Designing a minibinder against a bacterial carboxymuconolactone decarboxylase-like domain-containing protein

Target: MARIPLIEQRNQVEPGGEAAFDLIAESRGKVLGPFAALLHSPELAGRTAHLGAYIRFESGLSGEIRELAILTVARQMDCRYEWAMHVPLARKAGVREEAIIAIRAHRAPAGLTDDEAQIVGYVSQLLASHRVDEETYRALEARLGLRALVELTATAGYYGMIACTLNAFDVMPGPADERLPV

Starting binder: GSEELEKRKKKFDEAAYKILLKMMKRYHKKMKKGLENPNFTDEDMKRLYRKHKKKMERFKRVKARLYKLLFGE

Here is the predicted structure of the unmutated complex.
Amino acid sequence: MARIPLIEQRNQVEPGGEAAFDLIAESRGKVLGPFAALLHSPELAGRTAHLGAYIRFESGLSGEIRELAILTVARQMDCRYEWAMHVPLARKAGVREEAIIAIRAHRAPAGLTDDEAQIVGYVSQLLASHRVDEETYRALEARLGLRALVELTATAGYYGMIACTLNAFDVMPGPADERLPV
Amino acid sequence: GSEELEKRKKKFDEAAYKILLKMMKRYHKKMKKGLENPNFTDEDMKRLYRKHKKKMERFKRVKARLYKLLFGE
């Protein structure tokens, strides 16, 4: 059970926060998960959802790269909710099942292709040692170009913030959802 | 404004919200059905979102134009 009430209906938001609720629902259809927690601060929630919509739906990153990055964040942050929600999306984006298994089990880079390992390694270094080594950085800049590298970096940071929200307030996935052992 | 003007503005907002809600419900239903379909890809998801965003932007423009026509704002 979450530590705070989850705002999932429009009438639960504080007066004046209805526009933020509608903005989130507009891009996602429903208000769930991290946004249900963030809506205790409606302006923050709306701005967070606006950035999130760019990352998920409008970014120049391939869906495969985006979802590899997100799964890596979820694993590194031990975020059960984020993992559960993004495993199905990763599959639809073409992420290999072997990559999902490897990330889930903390076996990366074992079980990954070289291309997958570059993405997972980049995000893992940012989250774990807070610096990306020269070899990893140069390889990804050459492969992706600077704009996509900036968007990959921002995706990792954004989902790090989302994981913090989910973890801080104990927002948990349903019993039938994909499991992440912690 | 007068009480009558505020009542008319409120009715306009309620009618606009009902249309908006129908658009959001239709989008949600299509996205949910798509995500349940094994053949629905990440590119299909982005296309559905872009189409919905264009409809929402058009709706907002039409609403704003009509509001200005009716209320001078």

All structures and binding effects described here are computed, not measured.

1. Binder K46, on helix 2, rests against target F57, near the like-charged target R66. Is K46M a predicted gain, loss or wash? A large loss. No reliable bound structure emerges, so the starting binder remains the working design. Methionine should ease the repulsion and suit an aromatic neighbor, so the contacts leave this result unexplained.

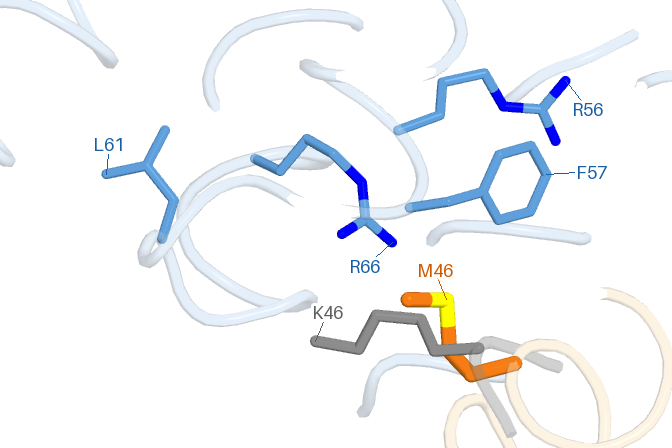
Binder K46M near target F57 and R66, with the old side chain gray, the new one orange and target residues blue. Throughout, dashed lines are the polar contacts of just the one model drawn; the text follows the consensus of the predictions, so the two can differ.

2. Binder M24, on helix 1, lies against target A25 and E26. Does M24I retain, exceed or fall short of the working design's predicted binding? It exceeds it and is carried forward. Isoleucine keeps those contacts and adds target G29. Its stiffer side chain, branched close to the backbone, probably fits this patch more snugly.

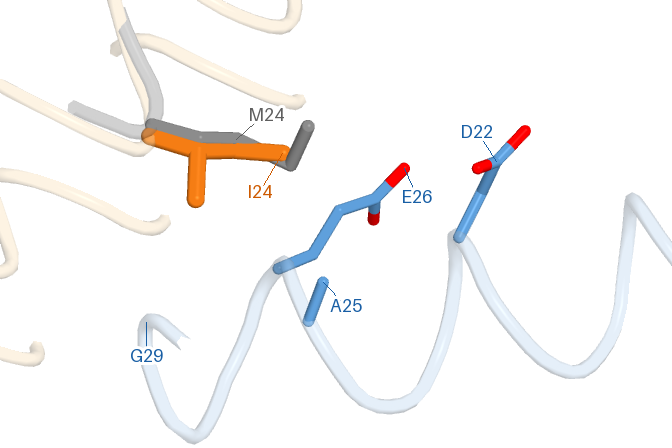
Binder M24I beside target A25, E26 and G29.

3. Binder D42 forms a salt bridge with target R66, touches target A93 and hydrogen-bonds to target K92, backbone to backbone. Is predicted binding preserved, improved or reduced by D42G? Greatly reduced, with no dependable placement on the target. Glycine cannot pair with arginine, and its flexibility may also loosen this end of helix 2.

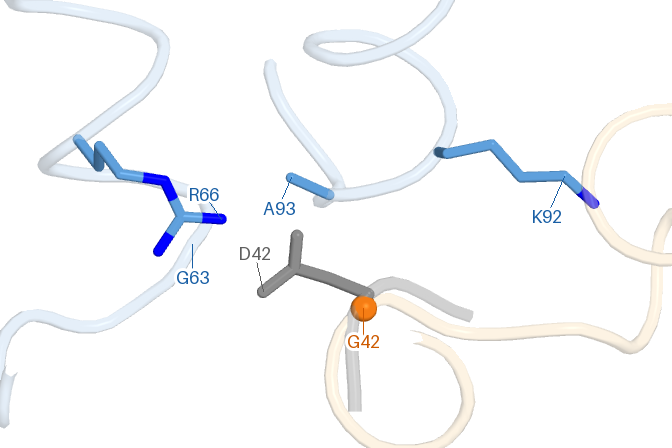
Binder D42G with target R66, K92 and A93.

4. Binder E36 makes no lasting contact, while binder K60 forms a salt bridge with target E26. What do E36W and K60Y together do to predicted binding strength? It decreases. W36 stays off the target, and Y60 touches and hydrogen-bonds to E26. Binder M31 replaces M45 against target F57, and binder D42 loses its backbone bond. Giving up the charge pair may contribute, though neither substitution is tested alone.

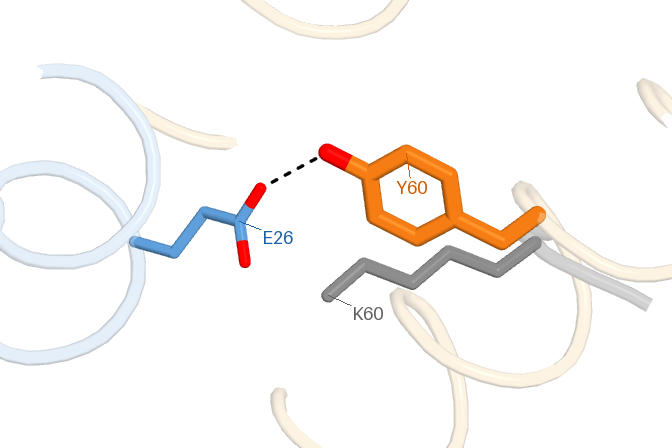
Binder K60Y next to target E26.

5. This trial combines I24T, G34Q, K46N and K60H. Binder I24 covers target A25, E26 and G29; binder G34 grazes target K92; and binder K46 and K60 meet target F57 and E26, respectively. Should you expect better or worse binding than from the working design? Far worse, and the complex cannot be modelled with confidence. Removing K46 is already costly alone, but the blame here cannot be apportioned.

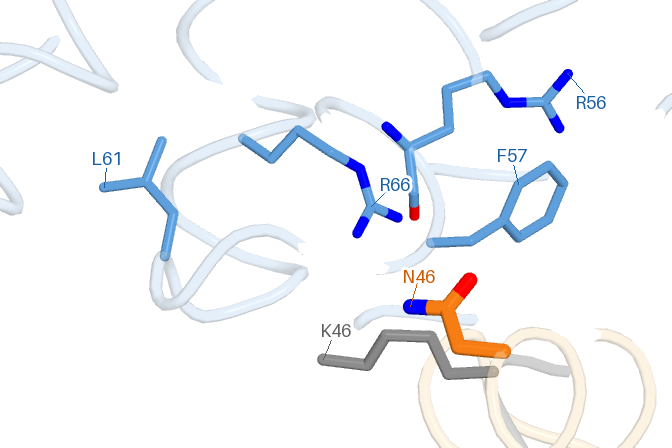
Binder K46N, overlaid on the earlier design's pose, near target F57 and R66.

6. Here the substitutions are Y17N, I24E, F40M and K46R. Binder Y17 leans on target R10, and binder F40 brushes target K92; binder I24 sits by target E26, and K46 by target F57. Is this variant a poorer predicted binder? Yes, much poorer, with no trustworthy pose. Glutamate at 24 could repel target E26, so this trial cannot show whether arginine is acceptable at 46.

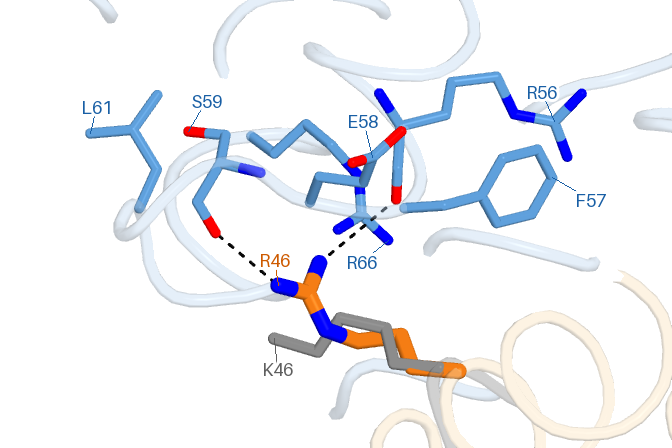
Binder K46R among target F57, E58 and R66.

7. Binder I24 touches target A25, E26 and G29. Does its isomer, in I24L, bring a predicted gain, loss or wash? A loss. Leucine keeps only A25. Elsewhere, binder Y27 meets target R28 and binder K46 leaves target F57. Since the side chains are equal in size, the position of the branch probably matters.

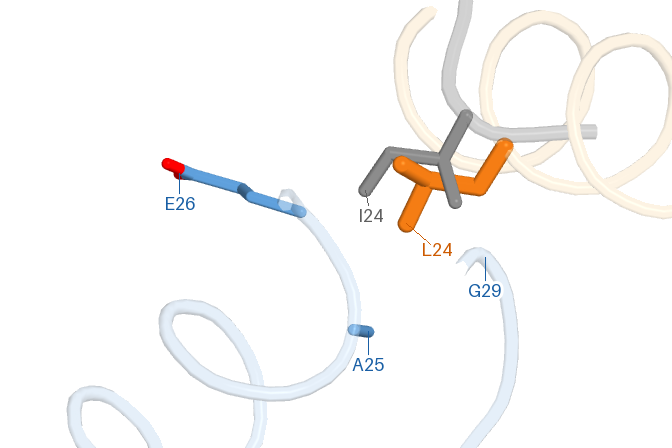
Binder I24L facing target A25, E26 and G29.

8. Binder L35 makes a backbone hydrogen bond with target K92, which binder F40 skims. Binder Y49 lies against target S27, F57 and E58, and binder K60 pairs with target E26. With L35A, F40L, Y49F and K60L, is predicted binding retained, exceeded or diminished? Sharply diminished, leaving no credible complex. Losing both the tyrosine hydroxyl and the lysine charge may suit this acidic surface poorly, though any of the substitutions could contribute.

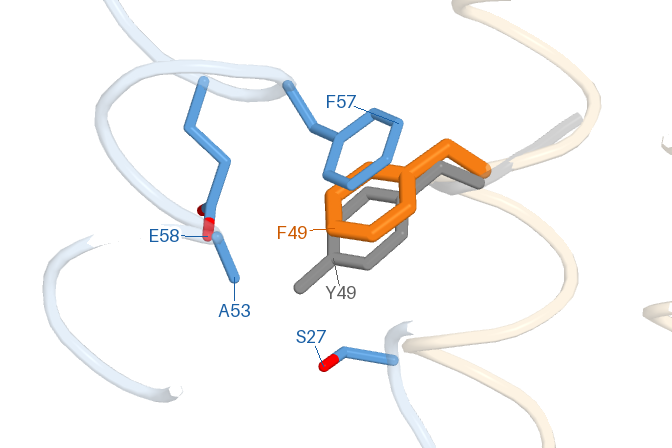
Binder Y49F, superimposed on the earlier design's pose, with target S27, F57 and E58.

9. Binder Y17 rests on target R10, binder L20 and P38 only graze target E26 and K92, respectively, and binder L21 has no stable contact. Do Y17H, L20F, L21E and P38E preserve, improve or reduce predicted binding? They improve it, and all enter the working design. H17 adds a hydrogen bond to R10, and F20 settles against target D22. E21 and E38 just reach target R10 and K92, where negative charge may help. No single substitution can claim the credit.

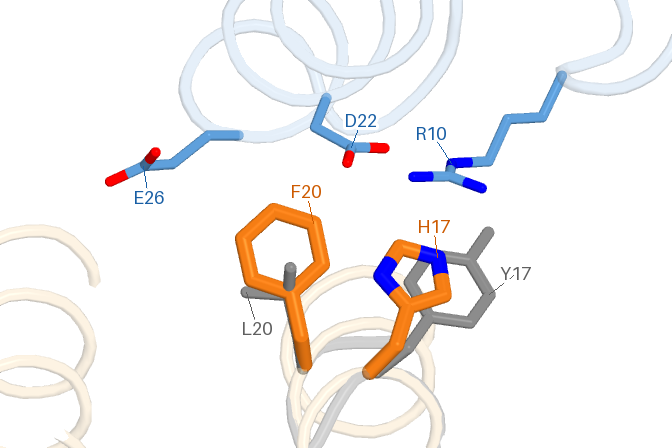
Binder Y17H and L20F with target R10, D22 and E26.

10. Binder D42 pairs with target R66, near target E67, and binder M56 touches target E26. How do D42R and M56P affect modelled binding strength? It falls steeply, and the binder's placement becomes uncertain. Arginine would put like charge beside R66, and proline tends to break a helix, so either could be responsible.

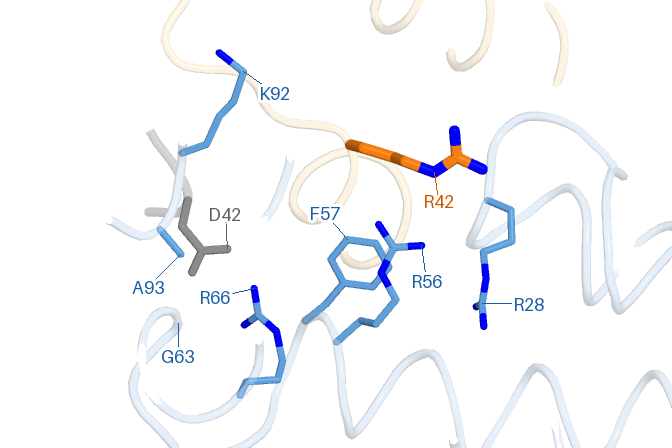
Binder D42R, laid onto the earlier design's pose, near target R66, K92 and A93.

11. Binder F20 sits against target D22. If you ordered F20W, should you expect better or worse binding? Neither; it is about the same, and the working design keeps phenylalanine. Tryptophan retains D22 and also touches and hydrogen-bonds to target E26. A larger ring evidently fits, but extra contacts need not bring a predicted benefit.

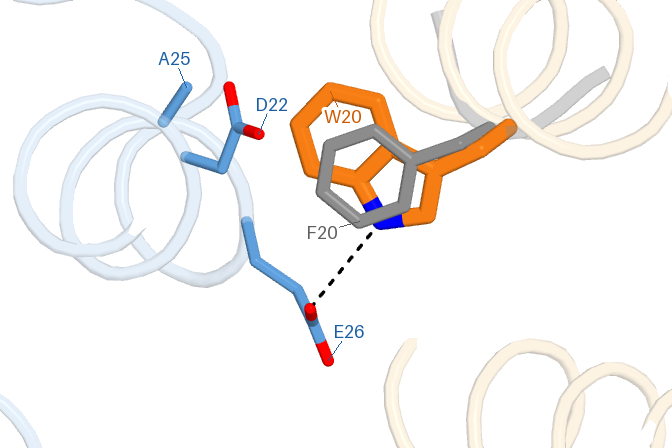
Binder F20W alongside target D22 and E26.

12. Binder I24 covers target A25, E26 and G29, while binder Y27 touches target G29 and hydrogen-bonds to the backbone of target S27. Binder L35 and N37 make backbone bonds with target K92. Do I24V, Y27H, L35Q and N37K make a poorer predicted binder? Yes. The bonds from 35 and 37 survive, but V24 hardly reaches its patch, H27 loses touch with the target, and binder D42 loses its backbone bond. The shorter side chains at 24 and 27 plausibly contribute.

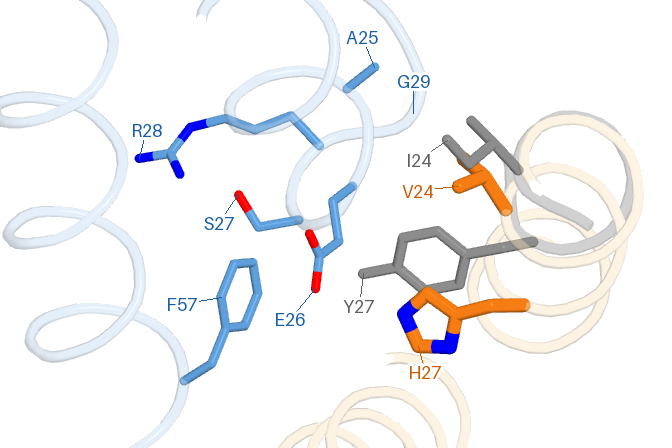
Binder I24V and Y27H near target A25, E26, S27 and G29.

13. Binder H17 hydrogen-bonds to target R10, and binder I24 spans target A25, E26 and G29. Are H17D and I24M a predicted gain, loss or wash? A large loss. Methionine gives up G29, consistent with trial 2. D17 makes no lasting contact despite a charge that complements arginine, perhaps because it is too short and lacks a ring to lie against R10.

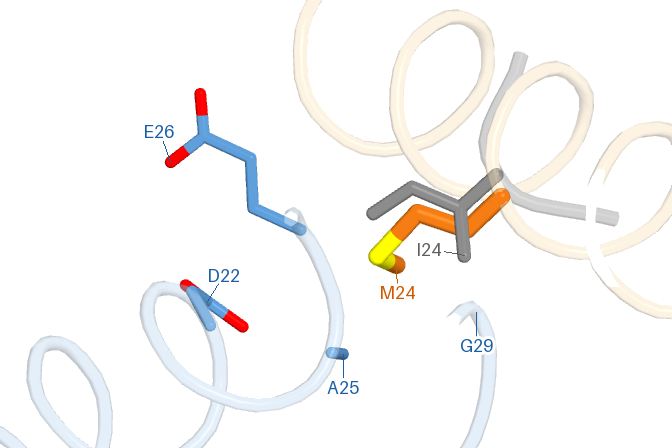
Binder I24M with target A25, E26 and G29.

14. Binder K46 and Y49 both touch target F57, and Y49 also meets target S27 and hydrogen-bonds to target E58. Does a variant with K46F and Y49A match, exceed or fall short of the working design's predicted binding? It falls far short, with no convincing bound arrangement. Alanine removes a ring and a hydroxyl, and a new ring at 46 apparently cannot compensate, or does harm itself.

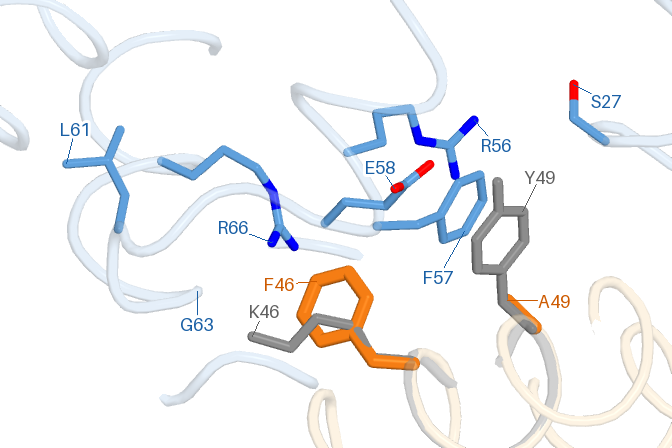
Binder K46F and Y49A, placed on the earlier design's pose, around target S27, F57, E58 and R66.

15. Binder H17 bonds to target R10, and binder F20 touches target D22. In the binder's loop, F40 makes a backbone bond with target K92, which T41 brushes. Is predicted binding preserved, improved or reduced by H17F, F20L, F40A and T41D? Greatly reduced. F17 touches R10 and D22 but cannot hydrogen-bond, and L20 only skims target E26. The loop keeps its K92 contacts, while binder Y27 loses its bond to target S27 and binder M45 leaves target F57. Undoing the contacts gained in trial 9 may explain part of the drop.

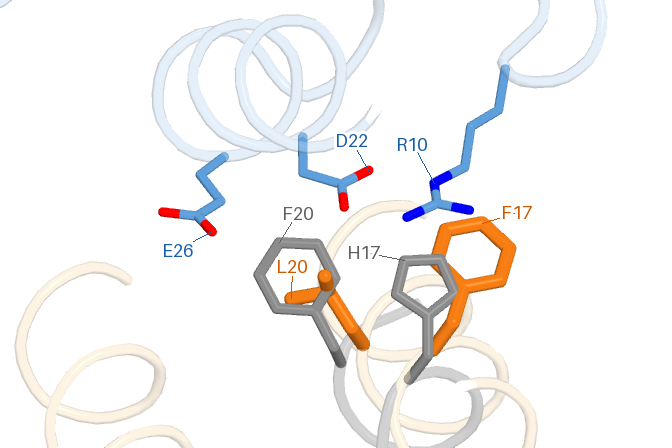
Binder H17F and F20L near target R10, D22 and E26.

16. Binder H28 lies over the target's loop residues G29 and K30, and binder M56 touches target E26. What do H28W and M56I do to predicted binding strength? It increases, and both are kept. The new residues have the same partners as the old, so the contacts do not explain the gain. A broader ring may cover the loop better, but the substitutions are not tested separately.

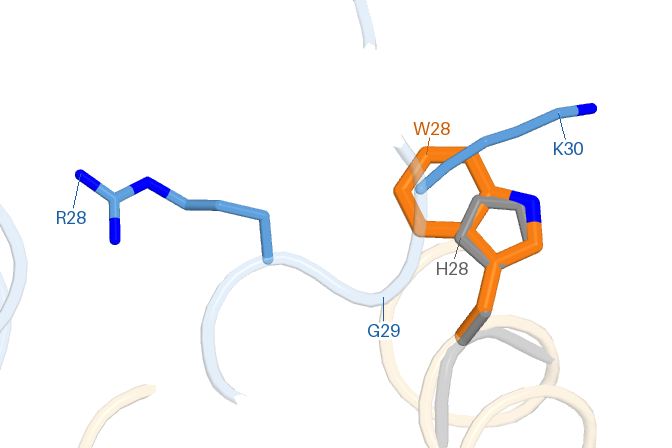
Binder H28W beside target R28, G29 and K30.

The best design overall comes from trial 16 and carries Y17H, L20F, L21E, M24I, H28W, P38E and M56I. Its interface is confidently modelled, and its predicted binding is far better than the starting binder's.

Final binder: GSEELEKRKKKFDEAAHKIFEKMIKRYWKKMKKGLENENFTDEDMKRLYRKHKKKIERFKRVKARLYKLLFGE

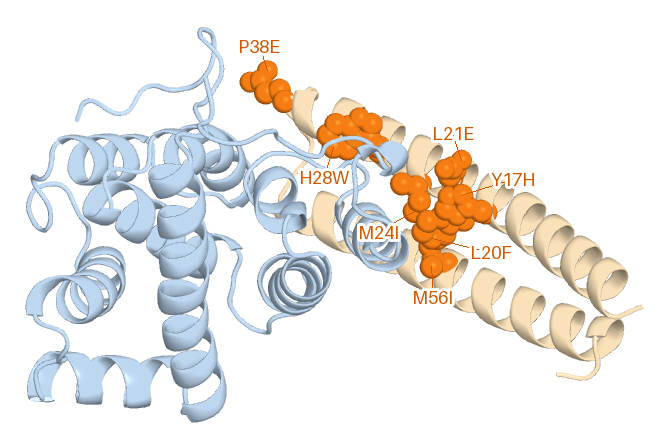
The final complex, with the target pale blue, the binder pale orange and side chains that differ from the start as orange spheres.

On binder helix 1, the predictions favor isoleucine at 24 against target A25, E26 and G29, ahead of methionine or leucine. At 20, phenylalanine and tryptophan serve equally beside target D22. Evidence from grouped substitutions supports a hydrogen-bonding ring at 17 for target R10, and large aromatics at 27 and 28 over the target's G29 loop. Binder 35 and 37 hold target K92 through backbone bonds that tolerate other side chains.

On helix 2, the predictions favor aspartate at 42 opposite target R66, and lysine at 46 beside target F57 despite the nearby positive charge. The best design also keeps binder M45 and Y49 against target F57, binder Y49 and K53 bonded to target E58, and binder H52, I56 and K60 around target E26, though none of these is tested alone. The predictions argue most directly against glycine at 42 and methionine at 46, and more tentatively against shrinking 17, 24, 27 or 49, removing the charge at 60, or putting proline in the helix.